User: How does a small protein grip a site where an exposed strand edge and nonpolar patches lie among charged side chains, many of them glutamates? The target is the Gp37 protein from Lentisphaerota, possibly a single domain of it, and the binder is a 76-residue minibinder.

Target: MSEVLKLAEAVTAELAEYNAELLFYPEFELRDLETMKVAVVPVATEYKTLSRASHEELLKVQIGFMKRGIEDELPELLHTVERIGLGFLNKKLAGAICIGVGYNPIYSPEHLRERRQFTSVMELTFKQIR

Starting binder: MRRIERFARRFLRSRRDRRAVRRLLRRRLRRFLARSGDAEAIREDSAFIFLWYRAPDGREYFIMINPAKLEELLSD

Here is the predicted structure of the unmutated complex.
């Protein structure tokens, strides 16, 4: 069983209040984006050699936040995404601890301008606790 | 579906320039989707490939594809 998949399942459970879904290739009908959709995407496991018989595992998970039809909601949406990210920092899930929270991007001006869509991608980095 | 995965695997394995790869992938994905009945405009964005498309029945979709997942598909 993939460790990054176990972690992604745990991250999805942490976001249950937002009805988050674990998805390898997020796909949403646009009319459903009138409410915020949250997609947890397992991304990668990196191994760094510490010695001949040991290694450090870094697990990466991305979370997409998408909402359409926004008017004056951008500050509130940004605050929400920032608060959610801070809630993961130093959190222990599925035998790993979150050592990094980043955004790429925290929102897309292009999506907002051309599609009236808030799109945010959060990147979580976990270190395996062994 | 595996159609996008097979297309990405063949294409990304042969090229490493992210911008050039994204332009060519976008063009080929549009052609590929049109053959499957999807009428769509594909847009490149930031570090991810974002797709807005309209199905023949008029329903519209948004897809987010992580480039790292596309490279992982090449190991298939």
């Amino acid at each position: 069983m993939s460790e990054v998949l176990k972690l992604a399942e745990a991250v999805t459970a942490e976001l249950a209040e937002y009805n988050a879904e674990l998805l390898f290739y997020p796909e949403f009908e646009l009319r459903d984006l009138e409410t915020m959709k949250v997609a947890v995407v397992p991304v990668a496991t990196e191994y760094k050699t510490l010695s001949r018989a040991s290694h450090e595992e870094l697990l990466k998970v991305q979370i997409g936040f998408m909402k359409r039809g926004i008017e004056d909601e951008l500050p509130e949406l940004l605050h929400t995404v920032e608060r959610i990210g801070l809630g993961f920092l130093n959190k222990k899930l599925a035998g790993a601890i979150c050592i990094g929270v980043g955004y790429n991007p925290i929102y897309s001006p292009e999506h907002l301008r051309e599609r009236r869509q808030f799109t945010s991608v959060m990147e979580l980095t976990f270190k395996q606790i062994r | 579906m595996r159609r996008i995965e097979r297309f990405a695997r063949r294409f990304l394995r042969s090229r490493r320039d992210r911008r050039a790869v994204r332009r060519l992938l976008r063009r080929r994905l549009r052609r590929f989707l049109a053959r499957s009945g999807d009428a769509e405009a594909i847009r490149e964005d930031s570090a991810f490939i974002f797709l807005w498309y309209r199905a023949p029945d008029g329903r519209e979709y948004f897809i987010m594809i992580n480039p790292a997942k596309l490279e992982e598909l090449l190991s298939d």

Advisor: It has to satisfy backbone hydrogen bonds and cover nonpolar surface without burying unpaired charges. The structures and binding effects here are presumably sensible estimates from structure prediction, and none is a measurement.

User: What happens with R43→K, F48→V and M64→F in the binder?

Advisor: The variant ranks about level with the start, which remains the template. Binder position 43 loses its salt bridge to target E114, and V48 keeps target V121 but loses Q62. Meanwhile, F64 reaches beyond target P26 to A39, V41, G64 and M66. The gains and losses may cancel.

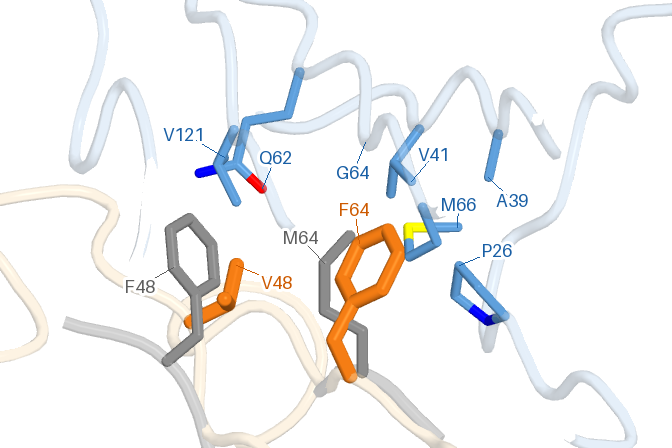
Binder changes M64→F and F48→V, with old side chains in gray and new ones in orange, near target residues in blue, including P26, V41, Q62 and V121. Only one of the repeated predictions is pictured each time, with dashes for its possible hydrogen bonds; the description keeps to bonds found in a majority of the models.

User: What about F62→V and I63→V?

Advisor: This variant outperforms the template in silico, so both changes carry forward. In the binder's third strand, V62 keeps the backbone hydrogen bond to target F28 and trades L33 and M66 for L30, while V63 still meets target E27. The pose shifts, bringing binder F48 against target V41 and binder F50 against target V121. Smaller, strand-favoring side chains may let the sheet settle better.

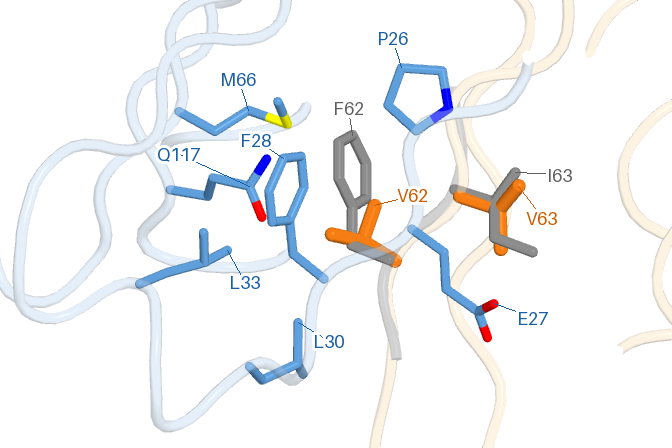
Binder changes F62→V and I63→V beside target E27, F28, L30, L33 and M66.

User: How do I4→L, R43→I and L73→F fare?

Advisor: They are expected to enhance affinity and join the template. None of the old residues has a steady target contact at this stage. With another shift in pose, I43 in the first strand lies against target E110 and H111, and F73 in the last helix meets target Y25. L4 makes no contact, so the added packing is the likelier cause.

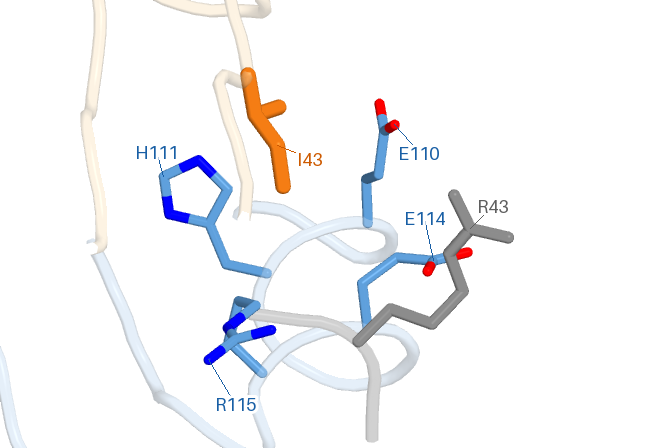
Binder change R43→I near target E110, H111, E114 and R115, with the old binder laid onto the new pose.

User: And D45→G, I65→V and K69→R?

Advisor: The predicted effect is negative. G45 gives up hydrogen bonds to target S108 and H111, and nearby binder I43 loses its packing. Position 65 has no steady contact either way, and R69, like the lysine, only grazes the target. The first strand may loosen, but no single change can be blamed.

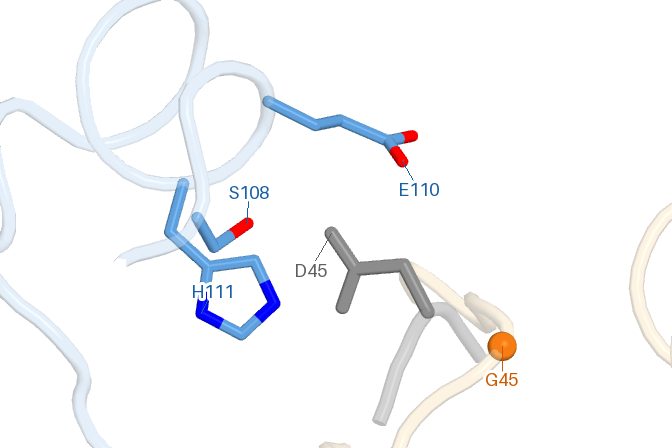
Binder change D45→G beside target S108, E110 and H111.

User: What do E40→V, S46→M and K69→R do?

Advisor: The variant scores above the template and replaces it. Binder loop residue S46 meets only target P105, whereas methionine also reaches Y107, S108, T119, S120 and V121. Its long, flexible, nonpolar side chain plausibly fills space that serine leaves empty. R69 now rests against target Y25 and may contribute, while V40 loses a faint contact with target R115.

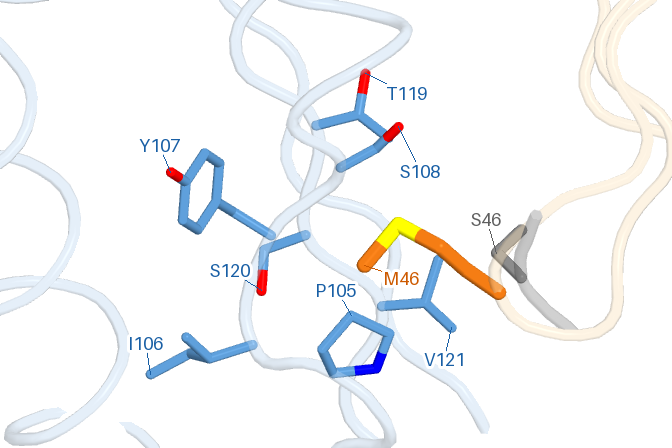
Binder change S46→M among target P105, Y107, S108, T119 and V121.

User: Suppose the changes are D45→N, E72→F and F73→N?

Advisor: That variant ranks far worse. The binder's last helix loses both the E72 hydrogen bond and the F73 ring contact with target Y25. N45 leaves target S108 and H111 for P105, and binder M46 loses part of its patch. Damage in either region could account for the drop.

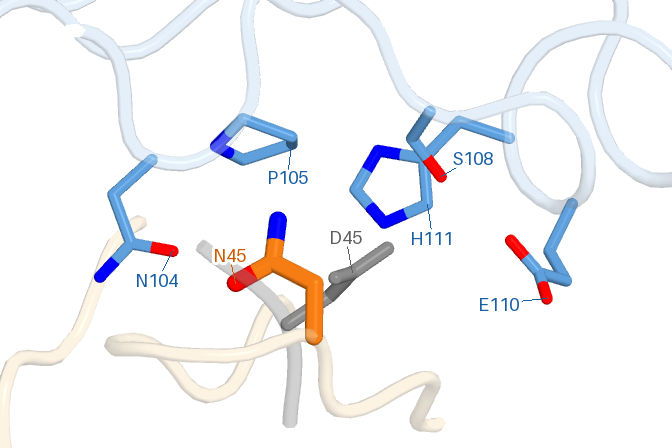
Binder change D45→N near target P105, S108, E110 and H111.

User: What comes of L24→Y, D45→G and D76→Q?

Advisor: The predicted effect is strongly positive, and this becomes the template. G45 gives up the hydrogen bond to target S108 but removes a negative charge near target E110. Q76 gains contact with target Y25, and position 24 stays off the interface. Less repulsion may help, yet the same glycine appears in an earlier losing variant, so its companions or the surrounding sequence probably matter.

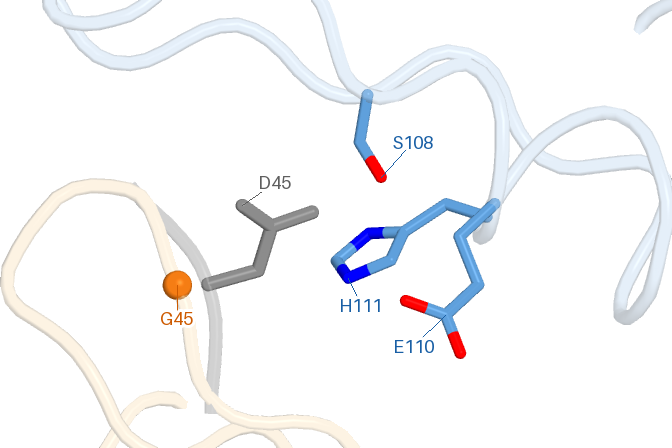
Binder change D45→G with target S108, E110 and H111.

User: How about I42→A, A55→R and N66→L?

Advisor: The variant underperforms badly in silico. R55 gains a salt bridge to target E27, L66 only brushes the target, and position 42 has no steady contact either way. However, binder A41 and I43 lose their hold on target R115, E110 and H111. Perhaps I42 supports the strand that presents them.

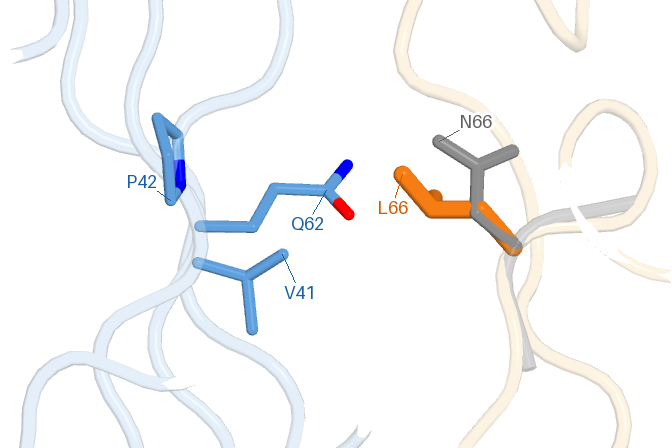
Binder change N66→L near target V41, P42 and Q62.

User: What is predicted for R2→S and F11→S?

Advisor: They are expected to reduce affinity. Both sit in the binder's first helix, without steady target contact before or after, yet binder M46 loses target Y107, T119 and V121. Removing a large nonpolar residue may disturb the fold behind the interface.

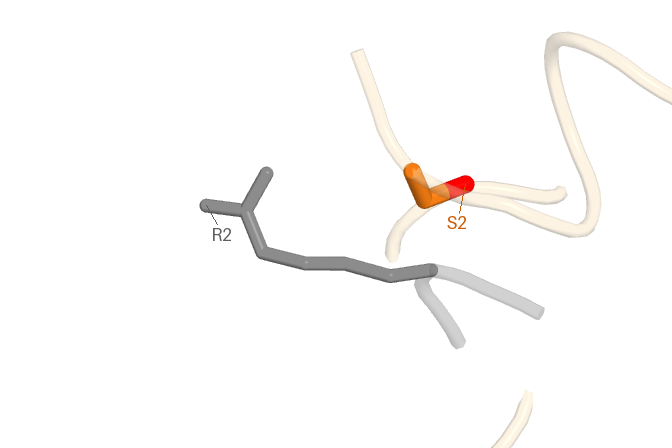
Binder change R2→S, with no target residue close enough to draw.

User: And R35→D with A55→R?

Advisor: This pair scores below the template. R55 again forms a salt bridge to target E27 that alanine cannot, while position 35 in the second helix stays off the target. The contacts do not explain the decline.

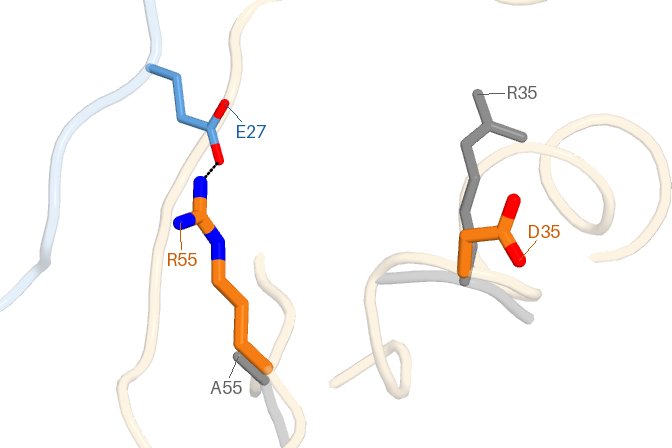
Binder changes A55→R and R35→D, shown with target E27.

User: What about R2→S, S14→R and R30→A?

Advisor: The predicted effect is neutral, and the template stays. None of these binder positions steadily contacts the target in either form. Since R2→S is tolerated here, F11→S looks the likelier cause of that earlier pair's decline.

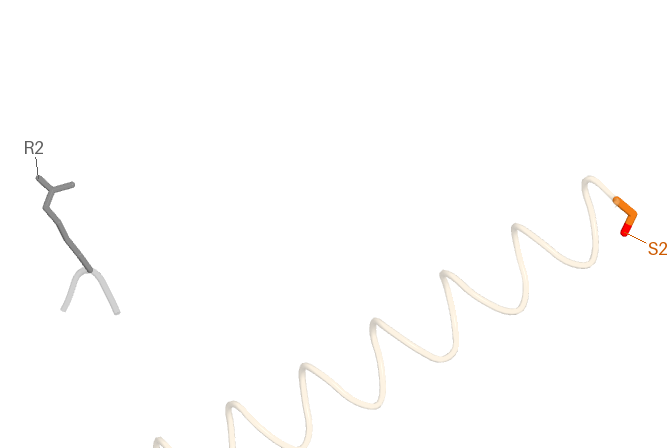
Binder change R2→S, with the old binder laid onto the new pose and no target residue near enough to draw.

User: How does a variant with F48→S, E60→M and V63→L compare?

Advisor: It ranks far worse. In the second strand, F48 covers target V41, Q62 and V121, while serine only skims Q62 and V121. M60 preserves the backbone hydrogen bond to target L30, and L63 adds target Y25, but the pose shifts and binder M46 loses much of its patch. Losing the ring plausibly unseats the sheet.

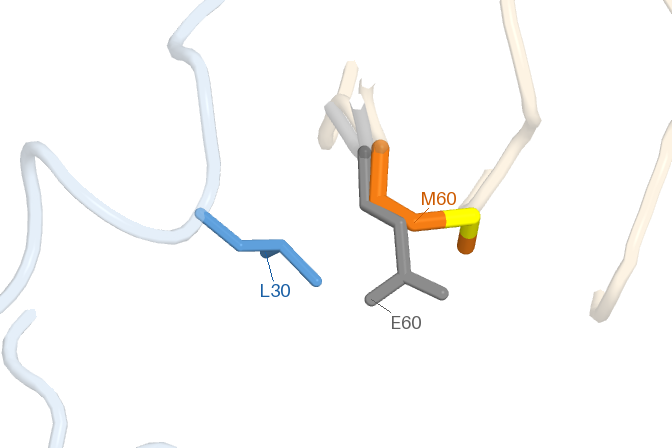
Binder change E60→M beside target L30.

User: What happens with R2→S, V21→L and F48→V?

Advisor: The variant underperforms the template in silico. Positions 2 and 21 stay off the interface, while V48 loses target V41 and hardly reaches Q62 and V121. Valine seems too short here. Its earlier neutral showing comes alongside binder F64, which reaches target V41 and may compensate.

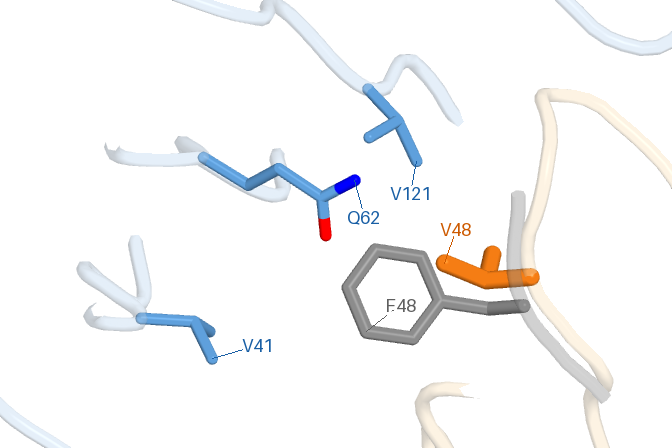
Binder change F48→V facing target V41, Q62 and V121.

User: And L51→I with A55→R?

Advisor: These are expected to reduce affinity sharply. R55 gains the salt bridge to target E27, but binder M46 loses target P105, Y107 and S108. Neither residue at position 51 steadily contacts the target, so any effect of its altered branching is presumably indirect.

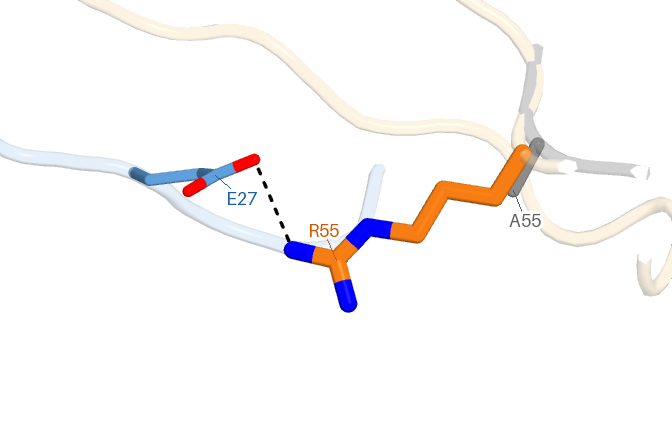
Binder change A55→R beside target E27.

User: What do A34→V, A41→S and A55→R give?

Advisor: The result scores far below the template. Position 34 stays off the target, S41 meets target R115 as alanine does, and R55 pairs with target E27. Binder M46 loses target Y107 and T119, which may contribute, though the contacts leave the size of the drop unexplained.

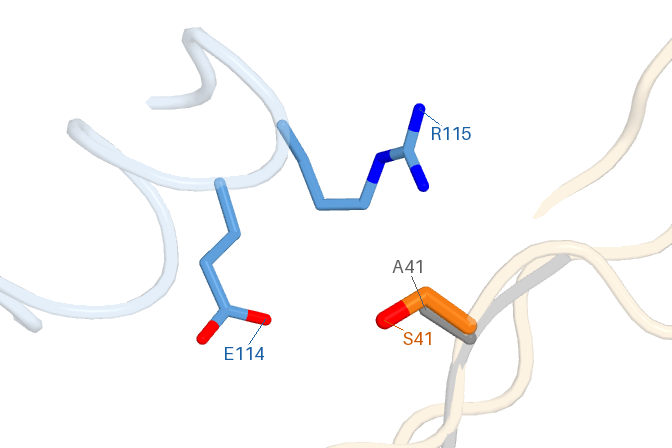
Binder change A41→S near target E114 and R115.

User: How do A41→S, F48→V and N66→L fare together?

Advisor: Their predicted effect is strongly negative. S41 leaves target R115 to hydrogen-bond with E110 and H111, L66 finds target V43, and V48 retains only target V121. Binder M46 moves from target P105 and Y107 toward Y103 and E123. The new contacts apparently fail to replace the original packing.

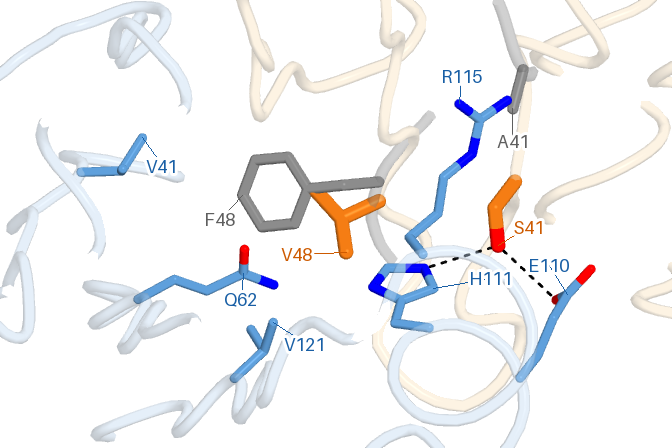
Binder changes F48→V and A41→S with target V41, Q62, E110, H111, R115 and V121.

User: What about Y53→F, R59→K and F73→W?

Advisor: The variant ranks far worse, and its placement is too uncertain to read contacts from. In the template, Y53 hydrogen-bonds to target E27, R59 lies along target E29, and F73 meets target Y25. Phenylalanine lacks the hydroxyl for that bond, lysine is shorter than arginine, and tryptophan needs more room, but any of these explanations is conjecture.

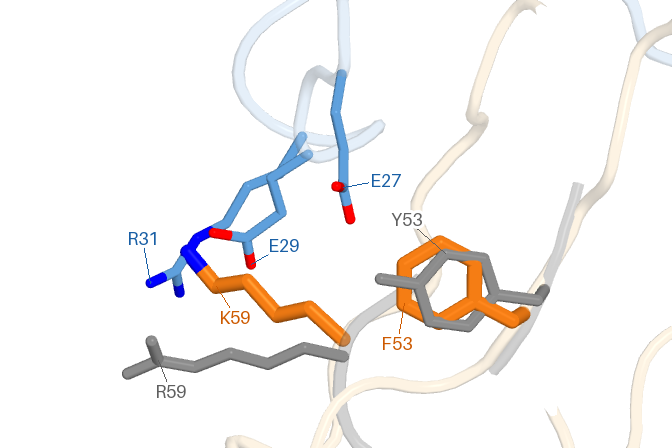
Binder changes R59→K and Y53→F near target E27, E29 and R31, with the variant laid onto the earlier design's pose.

User: Which design is best overall?

Advisor: The template formed on adding L24→Y, D45→G and D76→Q, which ranks far better than the start and has a confidently predicted interface. It also carries I4→L, E40→V, R43→I, S46→M, F62→V, I63→V, K69→R and L73→F.

Final binder: MRRLERFARRFLRSRRDRRAVRRYLRRRLRRFLARSGDAVAIIEGMAFIFLWYRAPDGREYVVMINPARLEEFLSQ

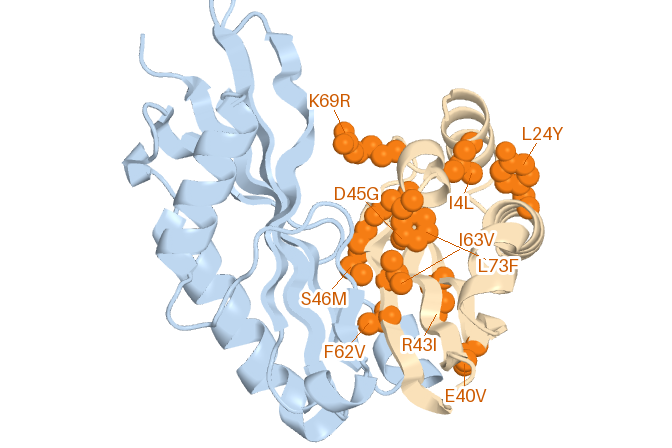
The whole final complex, with the target pale blue, the binder pale orange and side chains that differ from the start as orange spheres.

User: So what does this target want from a binder?

Advisor: The predictions favor a strand that pairs with the backbone of target P26, F28 and L30 through binder positions 64, 62 and 60, with compact valines at 62 and 63. Beside it they favor substantial nonpolar side chains: M46 between target P105, Y107 and T119, F48 over target V41, Q62 and V121, and I43 against target E110 and H111. Binder F50 and W52 add aromatic cover around target H111, though neither is varied. At the rim, binder Y53 hydrogen-bonds to target E27, while binder E72, F73 and Q76 gather around target Y25. Near target E110, the best design has no acid at 45 and offers a salt bridge from R22.

Because the changes come in groups, individual credit remains an inference. Still, the predictions disfavor shrinking F48 without compensation, dislodging M46, stripping the contacts with target Y25, and trimming large nonpolar binder residues such as F11 and I42 that may support the fold. They also argue against arginine at binder position 55, since every variant carrying it ranks worse despite its new salt bridge.